# Mutating a nanobody against a bacterial DNA-binding protein

The target is a DNA-binding protein from Pseudomonadota.

Target sequence: MNEKALFAERLKTAMLAAGYEPRPSVLEREFNLRYLGRPLTFQAVRRWLRGDSLPEQDKLQVLADWLGVEPQVLRFGEQAVQKIQENRGRWETALKGEEREVLQAYLSLPVEQRKVVREVILTFAKACSKPPGEETPG

Starting nanobody, numbered sequentially along the chain: EVQLVESGGGLVQAGGSLRLSCVASGIEVRLHKLAWYRQPPGNERDWVATIIGDKTAYADSVKGRFTVSRDNAKNTLYLQMNSLEPEDTATYYCWDELSRIWGQGTLVTVSS

Predicted starting complex, target first:
Amino acid sequence: MNEKALFAERLKTAMLAAGYEPRPSVLEREFNLRYLGRPLTFQAVRRWLRGDSLPEQDKLQVLADWLGVEPQVLRFGEQAVQKIQENRGRWETALKGEEREVLQAYLSLPVEQRKVVREVILTFAKACSKPPGEETPG
Amino acid sequence: EVQLVESGGGLVQAGGSLRLSCVASGIEVRLHKLAWYRQPPGNERDWVATIIGDKTAYADSVKGRFTVSRDNAKNTLYLQMNSLEPEDTATYYCWDELSRIWGQGTLVTVSS
């Protein structure tokens, strides 16, 4: 239910899956072996396990690398990440061959050219819609 | 039997530079998380810099002035200290996170 509590459960599960007891002392030792910055205290890591706080991104990345999981899966859960990936796949599959080819060509362009092409497409799309109050006030 | 032996400390004028060395035995420095700490007179040890692999991090108070590095062939960790200030006066210690071993320390005194 609580975002912090769900993270704590995923962290404990990931620790167990990697062969570590989900205890603050274990988490402190293993995290600080891998973390580049100022070492975290026992209390800081205990708050993660209790569901009282969330790690910042740099610390999330260390946990993910250590435990062999994707940081976004650890942070948000596998189902949330799967839905994003499925929606991207469904979108790409729904396009016809001609539309797919155009989209792929567009995405292969350098960023500057993509900007120009995007503006052209949007300009034509706007120009082809019905102008409000064109010849008859509505 | 892990040993860390610091050297290179001494007296230097403010604005000067000094390079500390930490010669390791019983570990390979390329495989370990190593750090420099310092203990100012009358204060507790405080973190200065860390190296693991090819990545480094620094305390805000030394960022841009100090550089940690290592020489794997000599099994030695270094701390290059530039633009030294009197507040940098401390005993500097080398630390190996995995073995939890400290070196003996080397005194750096920065005079104004």
């Amino acid at each position: 239910m609580n975002e912090k509590a769900l993270f704590a459960e995923r962290l404990k599960t990931a620790m167990l899956a990697a062969g570590y007891e989900p205890r603050p002392s274990v988490l402190e030792r293993e995290f600080n072996l891998r973390y580049l910055g100022r070492p975290l205290t026992f209390q800081a890591v205990r708050r993660w396990l209790r569901g009282d706080s969330l790690p910042e991104q740099d610390k999330l990345q260390v946990l993910a690398d250590w435990l062999g999981v994707e940081p976004q899966v650890l942070r948000f859960g596998e189902q949330a990440v799967q839905k994003i990936q499925e929606n991207r796949g469904r979108w790409e599959t729904a396009l016809k061959g001609e539309e797919r080819e155009v989209l792929q060509a567009y995405l292969s362009l350098p960023v500057e050219q993509r900007k120009v092409v995007r503006e052209v497409i949007l300009t034509f799309a706007k120009a082809c819609s019905k102008p409000p109050g064109e010849e008859t006030p509505g | 039997e892990v040993q860390l032996v610091e050297s290179g400390g001494g007296l230097v004028q403010a604005g000067g530079s000094l390079r500390l060395s930490c010669v390791a035995s019983g570990i390979e420095v390329r495989l370990h998380k190593l750090a420099w700490y310092r203990q100012p007179p009358g204060n507790e040890r405080d973190w200065v810099a860390t190296i693991i692999g090819d990545k480094t991090a620094y305390a805000d108070s030394v960022k841009g002035r100090f550089t940690v590095s290592r020489d794997n062939a000599k099994n030695t960790l270094y701390l290059q200290m530039n633009s030294l200030e009197p507040e940098d006066t401390a005993t500097y210690y080398c630390w190996d996170e995995l073995s939890r071993i400290w070196g003996q320390g080397t005194l750096v005194t920065v005079s104004s």

All structures and binding outcomes here are predictions from modelled complexes, not measurements.

## Trial 1: A57L

Does A57L, in the binder's CDR2, damage the interface?

Result: Yes, binding is predicted to suffer. Ala57 rests against target Leu36, and with leucine the complex cannot be modelled reliably, perhaps for lack of room. The starting design remains the template, meaning the best design so far.

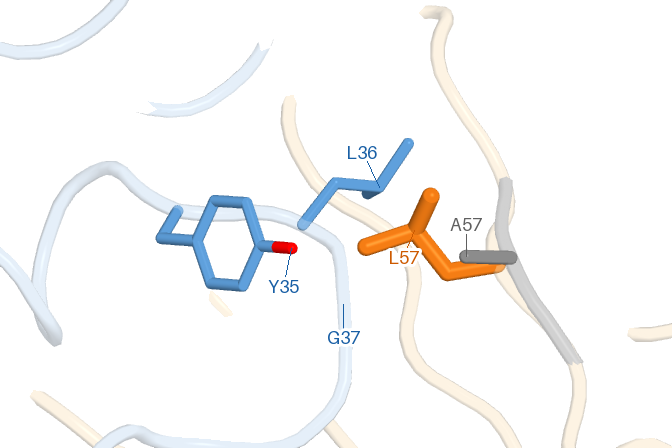
A57L laid onto the template's pose near target Tyr35, Leu36 and Gly37, with the old side chain gray, the new one orange and target residues blue. Only one of the repeated predictions is pictured each time, with dashes for its possible hydrogen bonds; the text counts only contacts that most of the models share.

## Trial 2: T56R

How does the CDR2 mutation T56R affect binding strength?

Result: Predicted strength is about the same. Thr56 only grazes target Leu36, so it may have little to lose, though the arginine variant's placement is uncertain. The template stands.

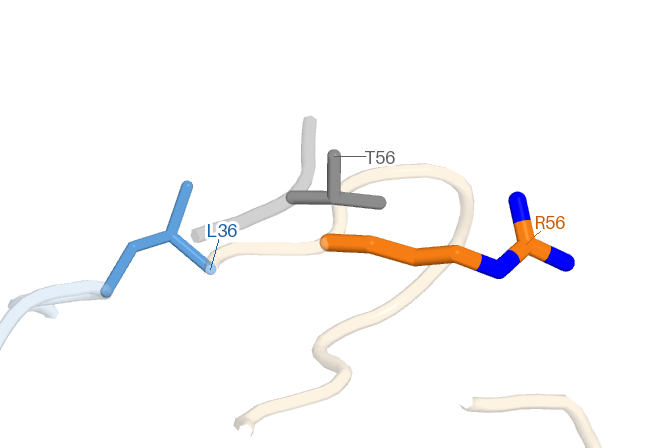
T56R beside target Leu36.

## Trial 3: L98A

Does L98A, in CDR3, lose or gain affinity relative to the template?

Result: It gains predicted affinity. Leu98 lies against target Leu33, which alanine hardly reaches. Reduced contact does not itself explain a gain, although a smaller side chain may let the loop settle more comfortably. L98A enters the template.

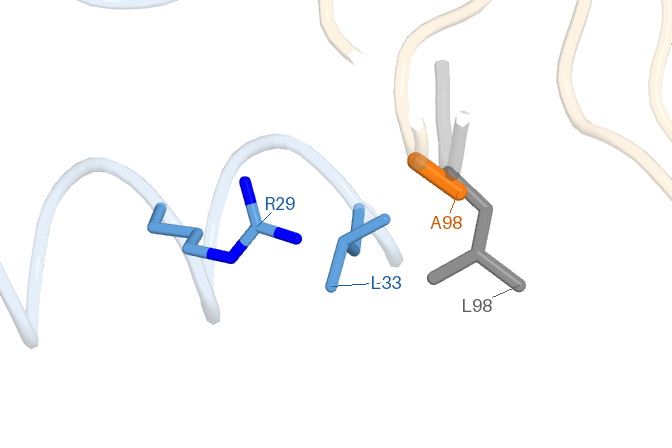
L98A with target Arg29 and Leu33.

## Trial 4: K55R

Should we expect K55R, in CDR2, to boost binding?

Result: No, expect little change. Lysine and arginine both lean on target Leu36, and their long, positively charged side chains probably offer it similar hydrocarbon stems. Lys55 stays.

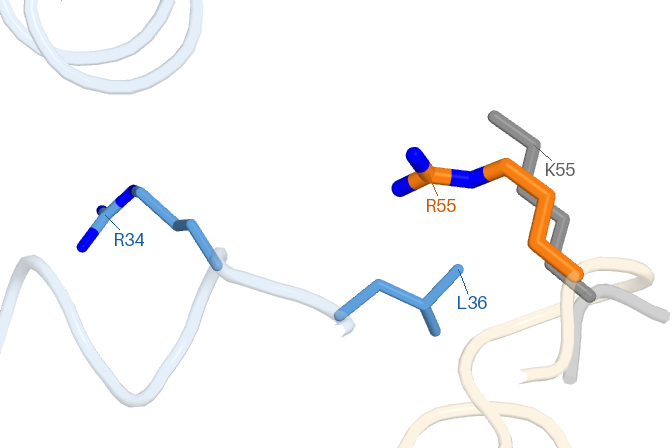
K55R with target Arg34 and Leu36.

## Trial 5: I52L

Is the effect of the CDR2 mutation I52L on affinity positive, negative or null?

Result: Positive, as modelled. Both isomers make hydrophobic contact with target Leu36. Leucine branches farther from the backbone, which may suit this surface better. I52L joins L98A in the template.

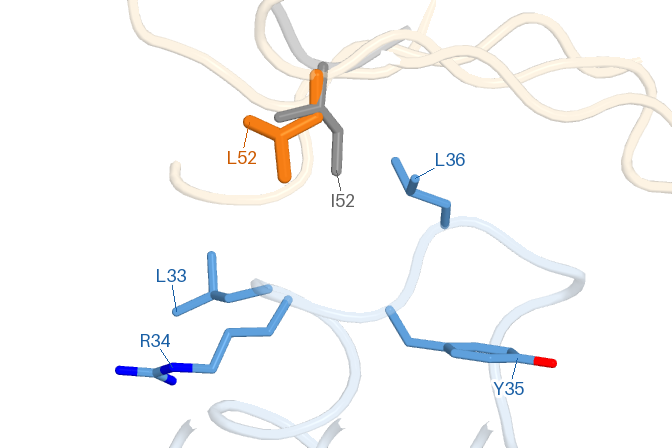
I52L with target Leu33, Arg34, Tyr35 and Leu36.

## Trial 6: E97L

Would E97L, in CDR3, give a better binder than the template?

Result: No, a much worse one is predicted. Glu97 sits against target Asn32 and Leu33, whereas the leucine variant has no dependable binding geometry. Despite the nearby target leucine, this position may need glutamate's polarity or shape. Glu97 is retained.

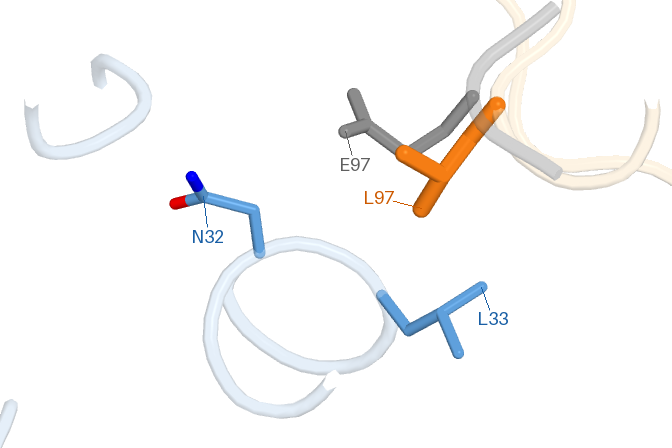
E97L with target Asn32 and Leu33.

## Trial 7: K33Q

Does K33Q, in CDR1, harm the interface?

Result: Yes, predicted binding suffers severely. Binder Lys33 hydrogen-bonds to the backbone of target Asn32 and Tyr35, where a helix gives way to a loop. Glutamine can also donate hydrogen bonds, yet no convincing complex emerges, suggesting that a donor alone is insufficient. The template is unchanged.

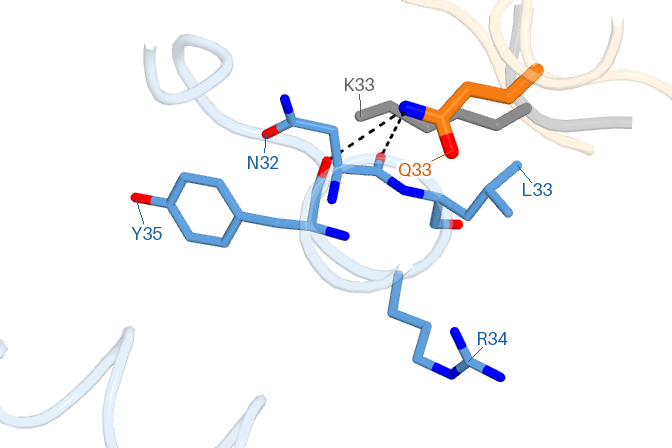
K33Q with target Asn32, Leu33, Arg34 and Tyr35.

## Trial 8: K33E

What does K33E do to binding strength?

Result: Computed strength falls sharply, and the binder's placement becomes uncertain. Glutamate cannot donate lysine's hydrogen bonds to target Asn32 and Tyr35, and its negative charge may repel their backbone carbonyls. Lys33 stays.

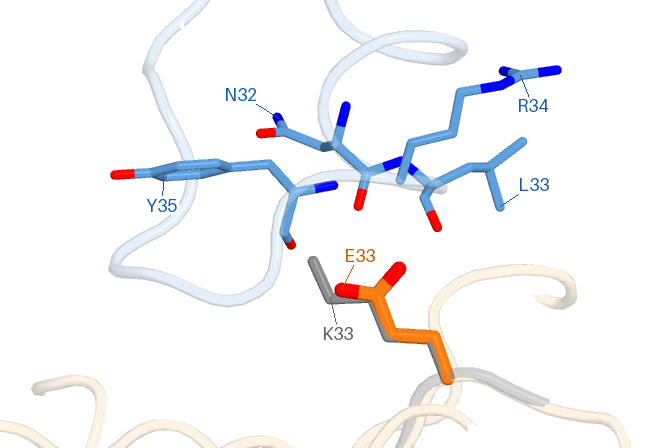
K33E laid onto the template's pose near target Asn32 through Tyr35.

## Trial 9: K33N

Does the K33N variant gain or lose affinity?

Result: Neither, by prediction. Asparagine preserves the hydrogen bonds to the backbone of target Asn32 and Tyr35, so positive charge appears dispensable. Given glutamine's result, donor geometry probably matters. Elsewhere, binder Leu52 shifts from target Leu36 to Arg34, and binder Thr50 loses its hydrogen bond to the Leu36 backbone. The template keeps lysine.

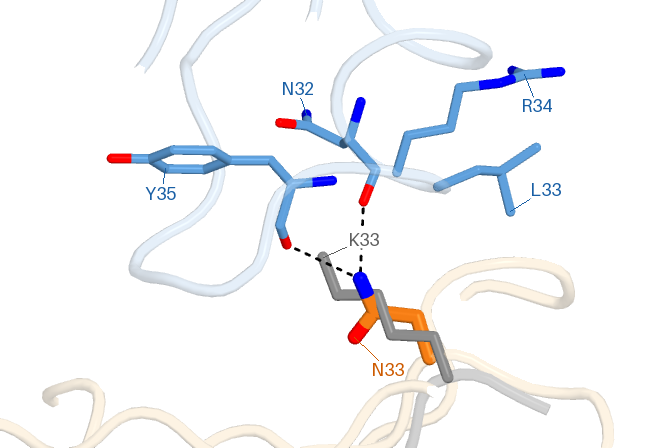
K33N with target Asn32 through Tyr35.

## Trial 10: A98N

Is A98N, in CDR3, likely to strengthen binding?

Result: No, expect about the same binding. In the current template, the backbone of Ala98 hydrogen-bonds to target Arg29. Asparagine instead contacts target Leu33, while binder Thr50 loses both its hydrogen bond and its packing with target Leu36. These changes may offset one another. Ala98 remains.

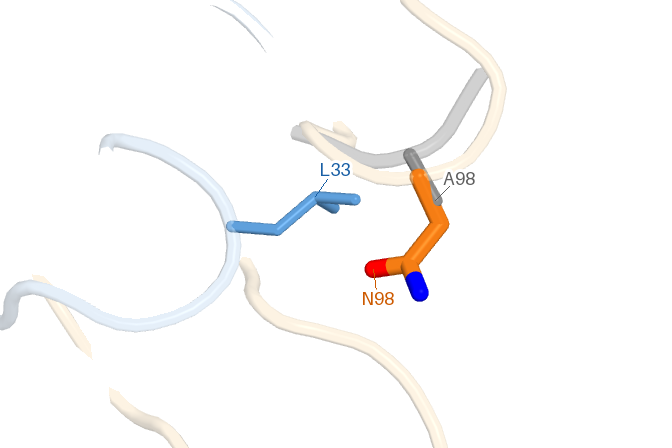
A98N beside target Leu33.

## Trial 11: A57I

Does A57I have a positive, negative or null effect on affinity?

Result: Strongly negative, as computed. Alanine's methyl group fits against target Leu36, but the isoleucine variant cannot be placed with confidence. Together with A57L, this suggests that this CDR2 position has little space for bulk. Ala57 is kept.

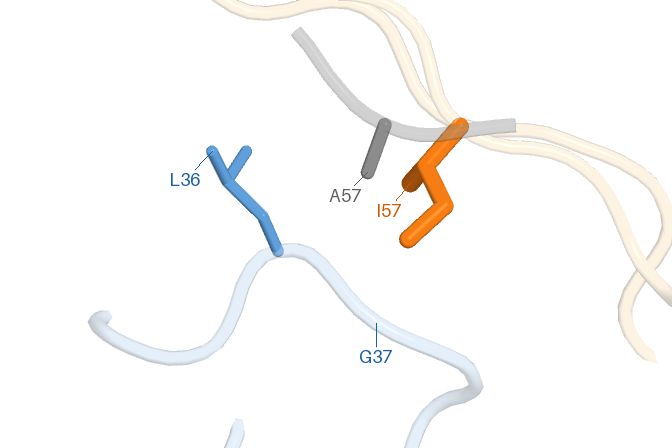
A57I with target Leu36 and Gly37.

## Trial 12: K33Y

Would choosing K33Y yield a better binder?

Result: No, the prediction is a far worse binder. No trustworthy arrangement replaces the one in which lysine bonds to target Asn32 and Tyr35. Tyrosine's rigid ring probably cannot bring its hydroxyl to the same backbone atoms. The template stands.

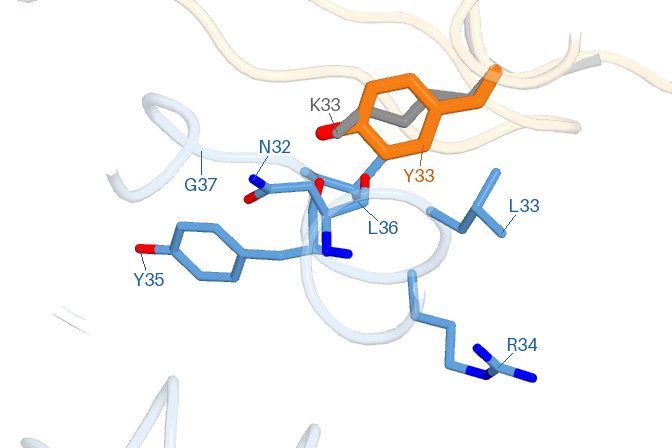
K33Y laid onto the template's pose near target Asn32 through Gly37.

## Trial 13: L52P

Does L52P, in CDR2, weaken the interface?

Result: Yes, modelled binding suffers greatly. Leu52 presses against target Leu36, whereas the proline variant has no reliable fit. Proline shortens the side chain's reach and constrains the backbone, and either effect could be responsible. Leu52 stays.

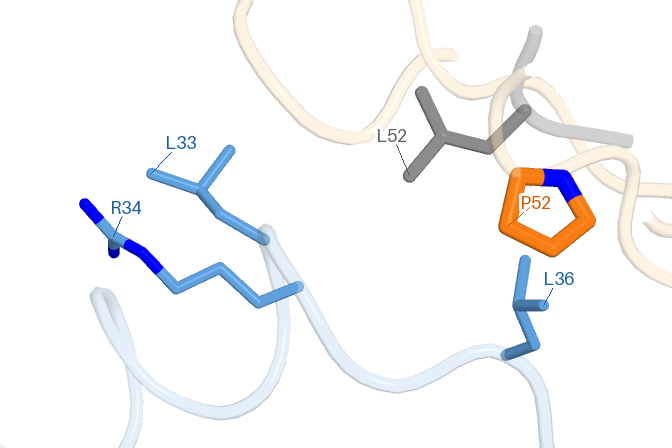
L52P laid onto the template's pose near target Leu33, Arg34 and Leu36.

## Trial 14: T50N

What is the impact of T50N, in CDR2, on binding strength?

Result: Predicted strength increases. Thr50 touches target Leu36 and hydrogen-bonds to its backbone. Asparagine keeps the packing but bonds to the backbone of target Gly37, while binder Leu52 gains contact with target Arg34. The longer polar side chain may seat CDR2 better along the target loop. T50N is carried forward.

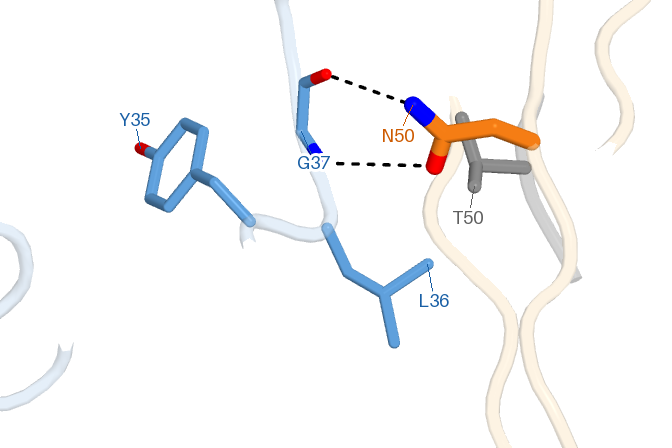
T50N with target Tyr35, Leu36 and Gly37.

## Trial 15: N50M

Does N50M lose or gain affinity against the template?

Result: It loses predicted affinity. Methionine lies against target Leu36 and Gly37 but lacks asparagine's hydrogen bond. Binder Leu52 also loses contact with target Arg34, as does binder Ala57 with Leu36. The missing bond, the longer side chain or both may be the cause. Asn50 is retained.

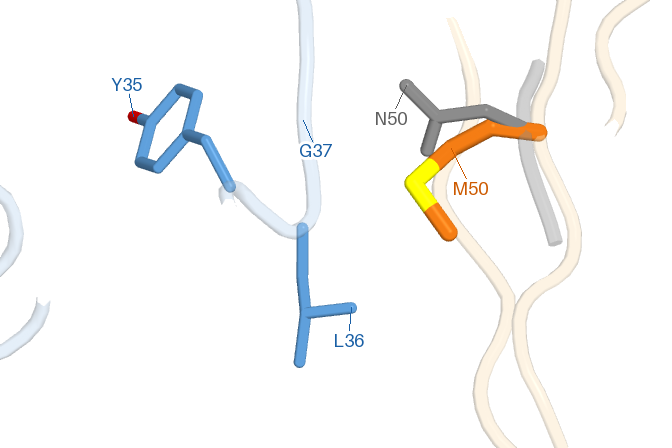
N50M with target Tyr35, Leu36 and Gly37.

## The resulting design

The best design overall is T50N/I52L/L98A. It is predicted to bind far better than the starting nanobody, with moderate confidence in the modelled interface.

Final sequence: EVQLVESGGGLVQAGGSLRLSCVASGIEVRLHKLAWYRQPPGNERDWVANILGDKTAYADSVKGRFTVSRDNAKNTLYLQMNSLEPEDTATYYCWDEASRIWGQGTLVTVSS

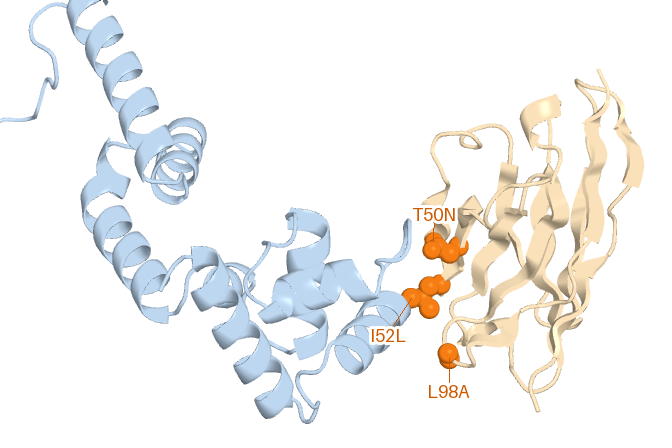
The final complex, with the target pale blue, the binder pale orange and the T50N/I52L/L98A side chains as orange spheres.

## What this target wants from a binder

The predictions favor a binder that covers the helix end and loop from target Asn32 to Pro39, pairing hydrogen bonds to the backbone with close packing around Leu36.

For the hydrogen bonds, they favor lysine or asparagine at binder position 33, reaching target Asn32 and Tyr35, and asparagine at 50, reaching Gly37. Around target Leu36, they favor leucine at 52, lysine or arginine at 55 and a small alanine at 57. In CDR3, they favor glutamate at 97 and alanine or asparagine at 98.

In the binder's framework, Asp46 forms a salt bridge with target Arg38, and Trp47 lies across target Gly37, Arg38 and Pro39. Neither is mutated here, so their importance is untested.

The predictions argue against glutamine, glutamate or tyrosine at 33 and proline at 52. They also discourage hydrophobic bulk in the form of methionine at 50, leucine or isoleucine at 57, and leucine at 97 or 98.